Designing a nanobody against a bacterial putative UDP-binding protein

The chemical problem at this site is how to cover a mixed surface: greasy side chains from helices and strands lie beside loops that present backbone groups and charges. A binder has to bury the former without stranding the latter away from water. The target is a putative UDP-binding protein from bacteria, possibly a single domain of it, and the binder is a 120-residue nanobody. Every structure and outcome here is a model's plausible estimate, and none has been measured.

Target sequence: MINATVPLVLGIAYKRDIDDVRESPSVLVMELLRNWGADISYSDPHVQTFPVMREHSFDLSSVPLSPETLAQQDAVLLLTDHTHFDYEMIAEHASLLIDTRGVYRRLGITLPTA

Starting nanobody: DVQLVESGGGLVQAGGSLGLSCAASGTKSDYNITGWYRQAPGKQREMVATSFSEKFTFYADSAKGRFTISRDNAKNTVYLQMNSLKPEDTAVYYCNYLDLEHLGELDEYWGQGTQVTVSS

Predicted starting complex, target first:
Amino acid sequence: MINATVPLVLGIAYKRDIDDVRESPSVLVMELLRNWGADISYSDPHVQTFPVMREHSFDLSSVPLSPETLAQQDAVLLLTDHTHFDYEMIAEHASLLIDTRGVYRRLGITLPTA
Amino acid sequence: DVQLVESGGGLVQAGGSLGLSCAASGTKSDYNITGWYRQAPGKQREMVATSFSEKFTFYADSAKGRFTISRDNAKNTVYLQMNSLKPEDTAVYYCNYLDLEHLGELDEYWGQGTQVTVSS
């Protein structure tokens, strides 16, 4: 059993509230994580199945979010800040949450130093 | 425009230790992947250790248990503590910075590199 770091990526679309994954920085981050040996998954309410692409390919489908799925991840990476995410539930149940979009700062919620 | 300055390289005997630092200056994001790559002569550049945050880091198999990456976000600096060094660790070590806040084209930056030489 090697290096089973289990990160969950929240949002893989190019920007908020769309379903377009083309040129998404989230996809680049997913590739890096995979190359580094992570067992990655994603959740995106607008992208239920990772689309067929020429260069960036994952055999993955969107994971439904629940307290249980969030608690099982070594890290939760918020990369696209879709409006429909339940941000309070995510912060409550993720053991490590990296908020690259500054959503929690705008909500007035201080996250633990990651 | 982000500038990365590595320091701490040098010559050390096998079994010794070195600490590297990478100071970032200029426009920077609060959310980035910053880490260390190395390149030995005739070999491809490889990841050694990389950090999303203090608690979310990755190490190459060759570095695990010997190297520790750490961050000081107040100083915009990332460190690599290298212990139990081996001749195989001899390489130029590069700092890499990937901005996670700016959408569109990827904003990736590299330092100029610092030489680490481990003699037997």

Numbering runs sequentially along each chain, with no antibody scheme. Substitutions are always in the binder, and each round is compared with the parent sequence, the best design so far.

Problem: What does T50V/F56I do in CDR2?

Solution: It is predicted to bind about as well, and the parent sequence stays. Binder V50 touches target W36, as threonine does. Binder F56 fills a hydrophobic patch including target P7, L33, L77, L96 and I98, while isoleucine reaches only L96. The contacts do not explain why that loss costs so little.

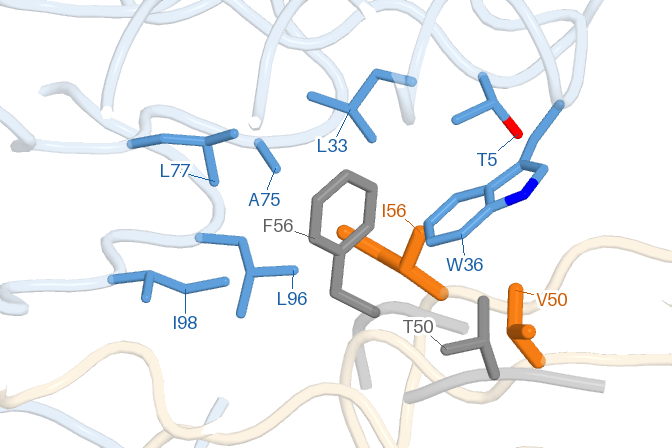
F56I and T50V near target W36, L77 and L96, with old side chains gray, new ones orange and target residues blue. Throughout, dashed lines are the polar contacts of just the one model drawn; the description keeps to bonds found in a majority of the models.

Problem: How does D30I/F58W, spanning CDR1 and CDR2, fare?

Solution: It comes out far behind in the prediction and is dropped. Binder D30 only grazes target R105, and isoleucine finds no lasting partner. Binder F58 lies against target T5, L33, W36 and A38; tryptophan keeps only L33 and W36. Binder F52 also loses target V29, L33 and W36, so the larger ring may disturb its neighbor.

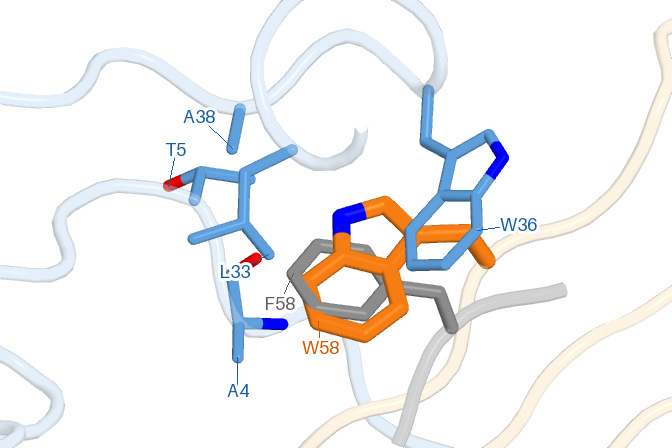
F58W beside target T5, L33, W36 and A38.

Problem: What follows from Y31W/L103R, in CDR1 and CDR3?

Solution: The prediction is essentially unchanged, as is the parent sequence. Binder Y31 hydrogen-bonds to the backbone of target D99; tryptophan gives that up but rests on target I98 and T100. Binder R103 loses leucine's contact with target P25, while binder E101 gains a salt bridge to target R105. Gains and losses may cancel.

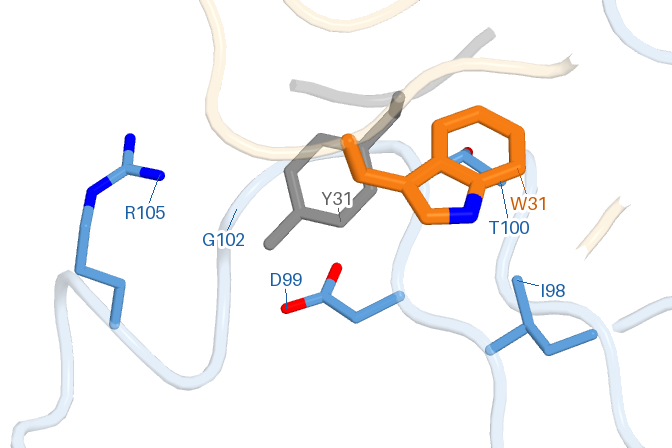
Y31W with target I98, D99 and T100.

Problem: Where does S53K/L98F, in CDR2 and CDR3, leave the design?

Solution: It underperforms in silico and is set aside. Binder S53 hydrogen-bonds to the backbone of target A114, whereas lysine lies against target I98 without that bond. Binder F98 firms up a marginal contact with target L32, but hydrogen bonds to the backbone of target D99 and T113 disappear. The added packing apparently fails to repay the polar losses.

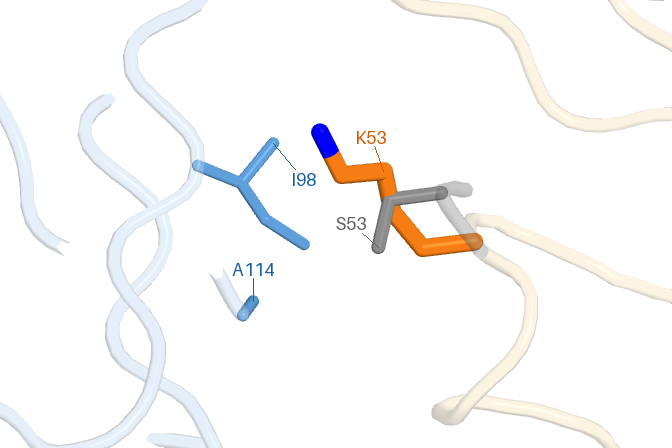
S53K near target I98 and A114.

Problem: What happens with T50M/F58V in CDR2?

Solution: This pair is predicted to bind worse and is not kept. Binder M50 still meets target W36. Valine at binder position 58 also retains W36 but loses target T5, L33 and A38, probably because it is too short to span the surface that phenylalanine covers.

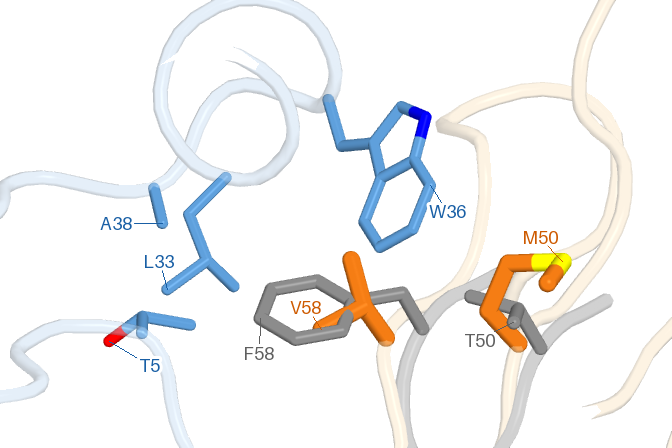
F58V and T50M with target T5, L33, W36 and A38.

Problem: What comes of F56W/L100W, in CDR2 and CDR3?

Solution: The variant draws level in silico, so the parent sequence stands. Binder W56 occupies much the same patch as phenylalanine. Binder L100 touches target T100, and tryptophan extends to target V29, L79 and R101, though the backbone hydrogen bond to R101 goes. Both positions seem to have room for a larger ring.

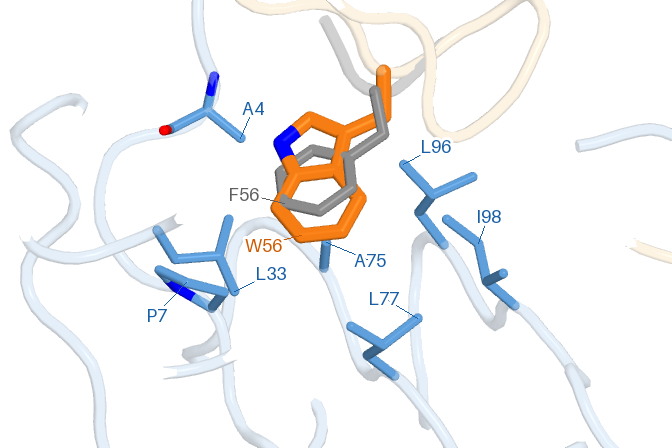
F56W among target P7, L33, L77, L96 and I98.

Problem: How does the CDR2 pair T50V/F58D compare?

Solution: It falls far behind in the prediction and is discarded. The model cannot place the nanobody reliably, so no new contacts can be read. Since T50V is tolerated alongside F56I, suspicion falls on F58D, which would put a charge needing water against target L33 and W36.

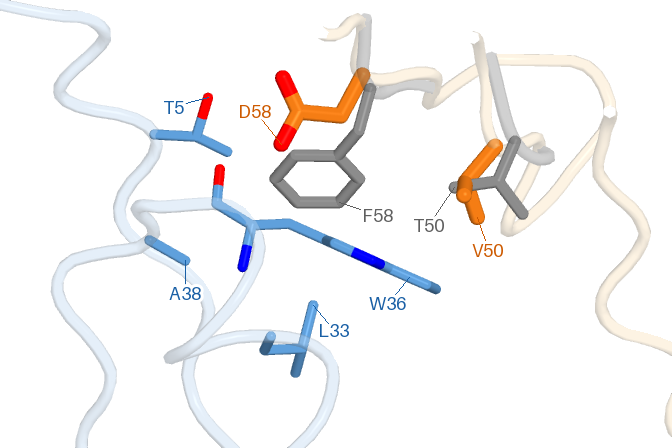
F58D and T50V, laid onto the earlier design's pose, near target L33 and W36.

Problem: What is the effect of Y31R/K55M, in CDR1 and CDR2?

Solution: Predicted binding is worse, and neither substitution is retained. Binder R31 hydrogen-bonds to the backbone of target T100 in place of D99, but sits near the like charge of target R105. Binder M55 keeps lysine's packing on target L96 and A114 while losing the hydrogen bonds to T113 and A114. Either change could be responsible.

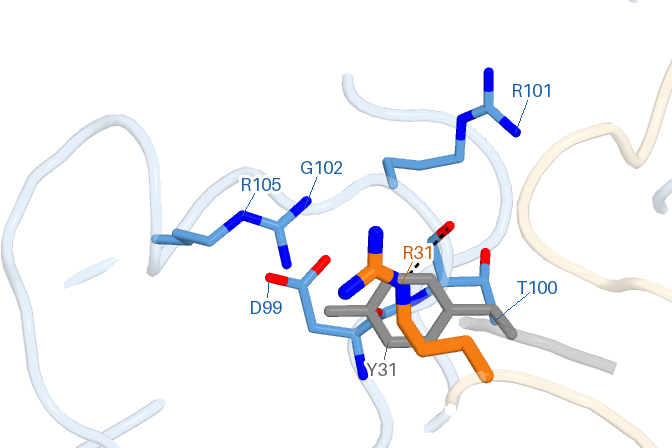
Y31R near target D99, T100 and R105.

Problem: What does L100M/L106I do in CDR3?

Solution: It makes no clear difference in the prediction, and the parent sequence remains. Binder M100 adds target P25, V29 and L79 to leucine's contacts, and binder I106 adds P25 while keeping target L28. Elsewhere, binder Y31 loses its hydrogen bond and binder I33 leaves target W36, perhaps offsetting the wider coverage.

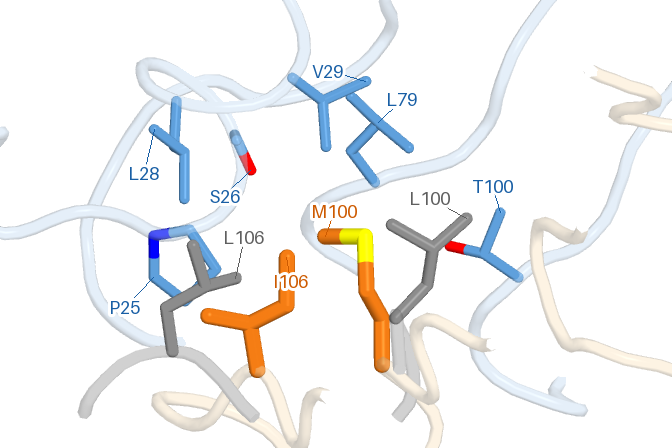
L100M and L106I with target P25, L28, V29 and L79.

Problem: How does K55R/G104H, in CDR2 and CDR3, fare?

Solution: It comes out ahead in the prediction and becomes the parent sequence. Binder R55 preserves lysine's contacts with target L96 and A114, and hydrogen-bonds to the backbone of S95 instead of T113. Binder G104 barely reaches the target, whereas histidine lays a ring against target Y14 and P25. Both changes look useful, but their shares cannot be separated.

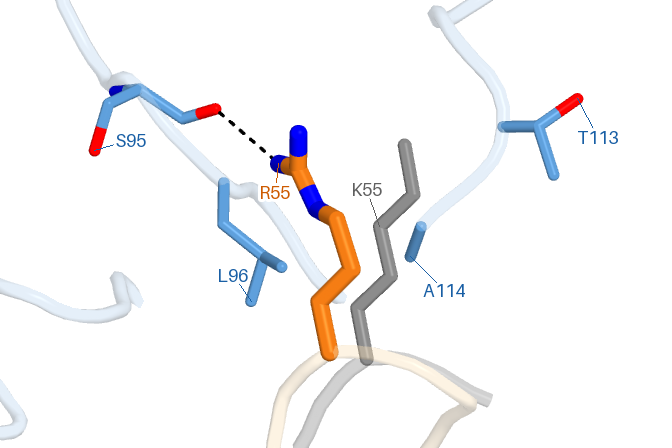
K55R with target S95, L96, T113 and A114.

Problem: What follows from Y31N/F58V, in CDR1 and CDR2?

Solution: The variant is predicted to bind far worse and is dropped. No dependable pose emerges. In the parent sequence, binder Y31 covers target I98, D99 and T100, and binder F58 covers target T5, L33, W36 and A38. Removing both rings plausibly leaves too little to seat the nanobody.

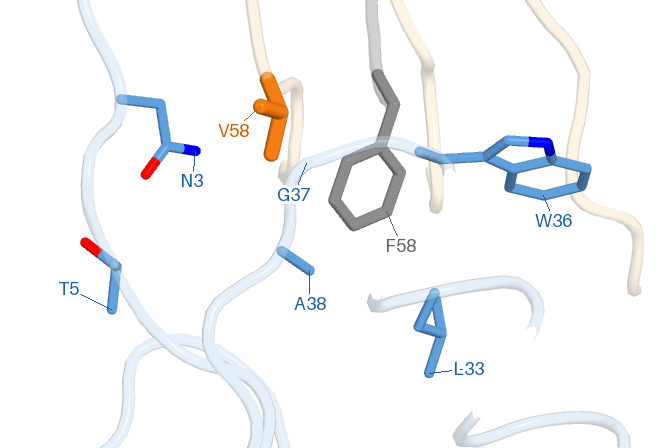
F58V near target T5, L33, W36 and A38.

Problem: What happens with E101D/H104E in CDR3?

Solution: It comes out behind in the prediction, leaving the parent sequence in place. Binder D101 lacks the backbone hydrogen bond that glutamate makes to target R101. Binder E104 forms a salt bridge with that arginine but gives up histidine's packing on target Y14 and P25. An ion pair competing with water may be worth less than the contacts it replaces.

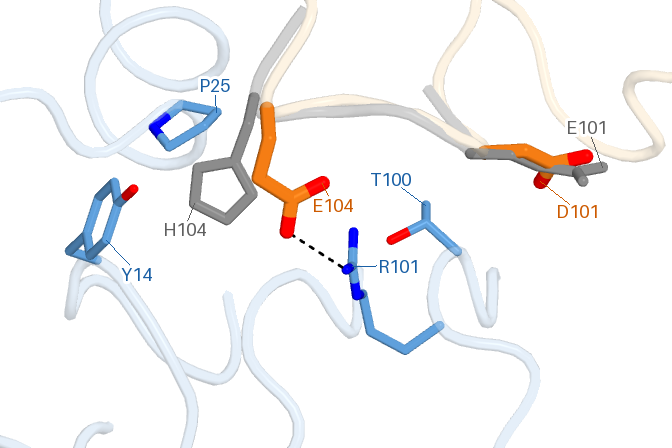
H104E and E101D with target Y14, P25 and R101.

Problem: Where does R55M/L103R, in CDR2 and CDR3, leave the design?

Solution: It underperforms in silico and is not carried forward. Binder M55 still touches target L96 but loses the hydrogen bonds to S95 and A114. Binder R103 trades target V29 for hydrogen bonds to L79 and T80, close to the positive charge of target R101. L103R is tolerated alongside Y31W, and both variants containing M55 trail, which points tentatively to the methionine.

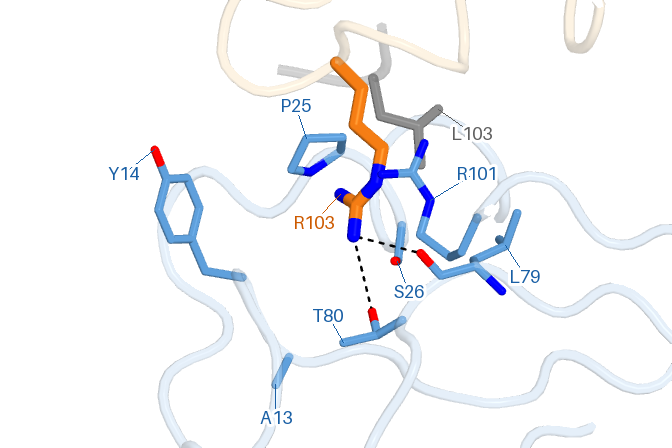
L103R near target P25, L79, T80 and R101.

Problem: How does S53W/E54M in CDR2 compare?

Solution: The model predicts weaker binding, so the parent sequence holds. Binder W53 spreads over target L96, I98 and A114 but loses serine's hydrogen bond, and binder M54 makes no consistent contact. The backbone bond from binder R55 to target A114 also goes, as does the salt bridge from binder D30 to target R105. Bulk here may dislodge the loop.

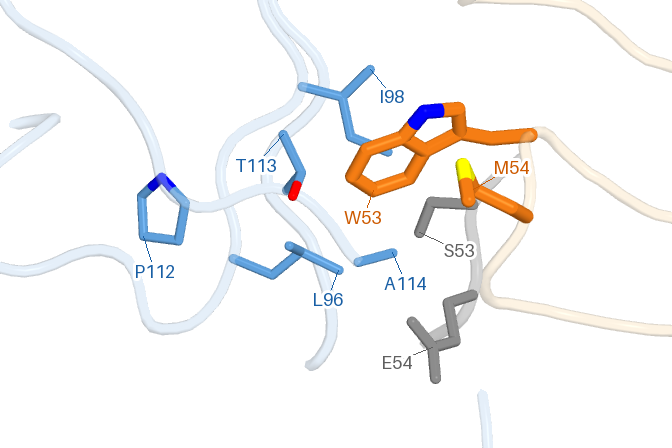
S53W and E54M beside target L96, I98 and A114.

Problem: What comes of F52L/F56M in CDR2?

Solution: It roughly ties in silico and is not adopted. Binder L52 leaves target L33 and W36, keeping L77 and adding I98, while binder M56 touches only target A4 and P7. The loop exchanges its hydrogen bonds to target A114 for backbone bonds to N3 and A4, a shift that may compensate for the lost rings.

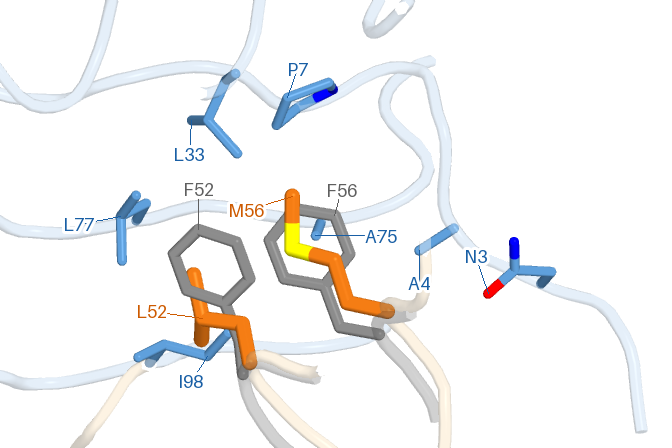
F56M and F52L with target A4, P7, L77 and I98.

Problem: What is the effect of Y31R/L100G, in CDR1 and CDR3?

Solution: Predicted binding is much worse, and the variant is discarded. Binder R31 loses tyrosine's contacts with target I98 and D99 and again approaches target R105. Binder G100 keeps the backbone hydrogen bond to target R101 but has no side chain to cover T100. Repulsion and lost packing probably add up.

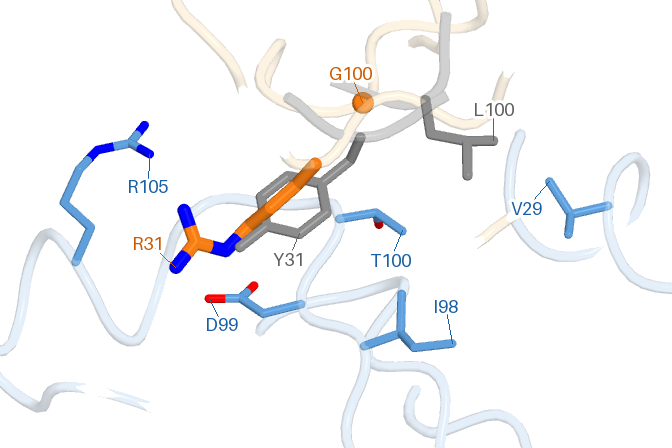
Y31R and L100G near target I98, T100 and R105.

Problem: What does E54P/L100F, in CDR2 and CDR3, do?

Solution: It outperforms the parent sequence in silico and replaces it. Binder P54, like glutamate, only brushes target A114, though proline may stiffen the loop. Binder F100 keeps target T100 and adds L79, without leucine's backbone bond to R101. Tryptophan and methionine also reach L79 in variants that merely tie, so this contact alone does not explain the gain.

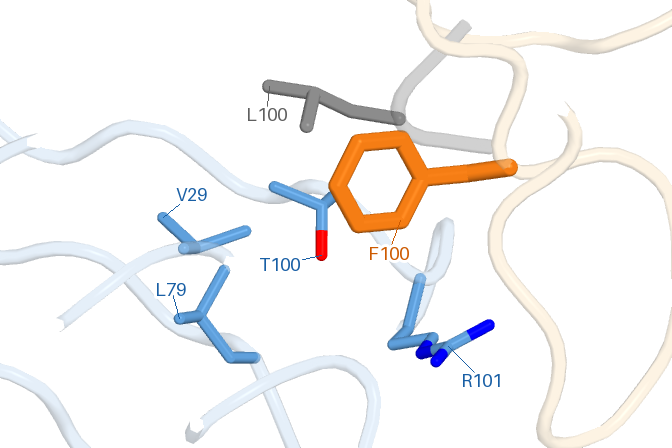
L100F with target V29, L79, T100 and R101.

The best design overall carries E54P/K55R/L100F/G104H. It is predicted to bind better than the starting nanobody, and its interface is modelled with confidence.

Final nanobody: DVQLVESGGGLVQAGGSLGLSCAASGTKSDYNITGWYRQAPGKQREMVATSFSPRFTFYADSAKGRFTISRDNAKNTVYLQMNSLKPEDTAVYYCNYLDFEHLHELDEYWGQGTQVTVSS

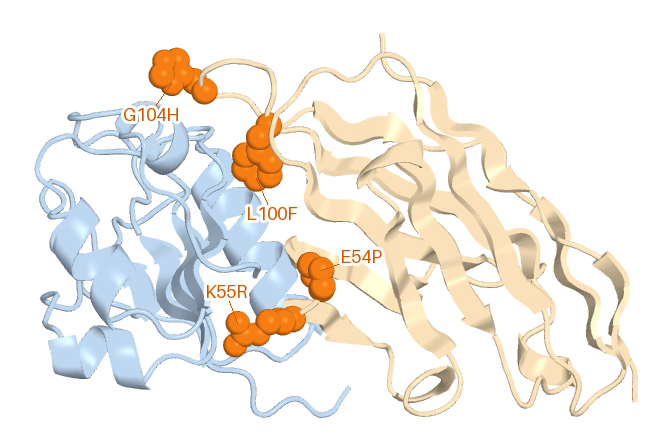
The final complex, with the target pale blue, the binder pale orange and side chains that differ from the start as orange spheres.

What, then, does this target want? The predictions favor a hydrophobic CDR2 face, with binder F52, F56 and F58 covering the surface around target L33, W36 and L77. Phenylalanine at 58 appears most important, since every variant replacing it trails, while positions 52 and 56 tolerate the other hydrophobic residues tried. At the edge of that face, the predictions favor a small hydrogen-bonding serine at binder 53, proline at 54 and a long basic side chain at 55, near the backbone of target A114.

Elsewhere they favor an aromatic residue at binder 31 over target I98 and T100, a sizeable hydrophobic one at binder 100, and histidine at binder 104 against target Y14. Binder D30 pairs with target R105, and binder L106 covers target P25 and L28. The predictions argue against shrinking or charging binder 58, arginine at 31, bulk at 53, methionine at 55, glycine at 100 and glutamate at 104. Because all substitutions come in pairs, each preference remains an inference.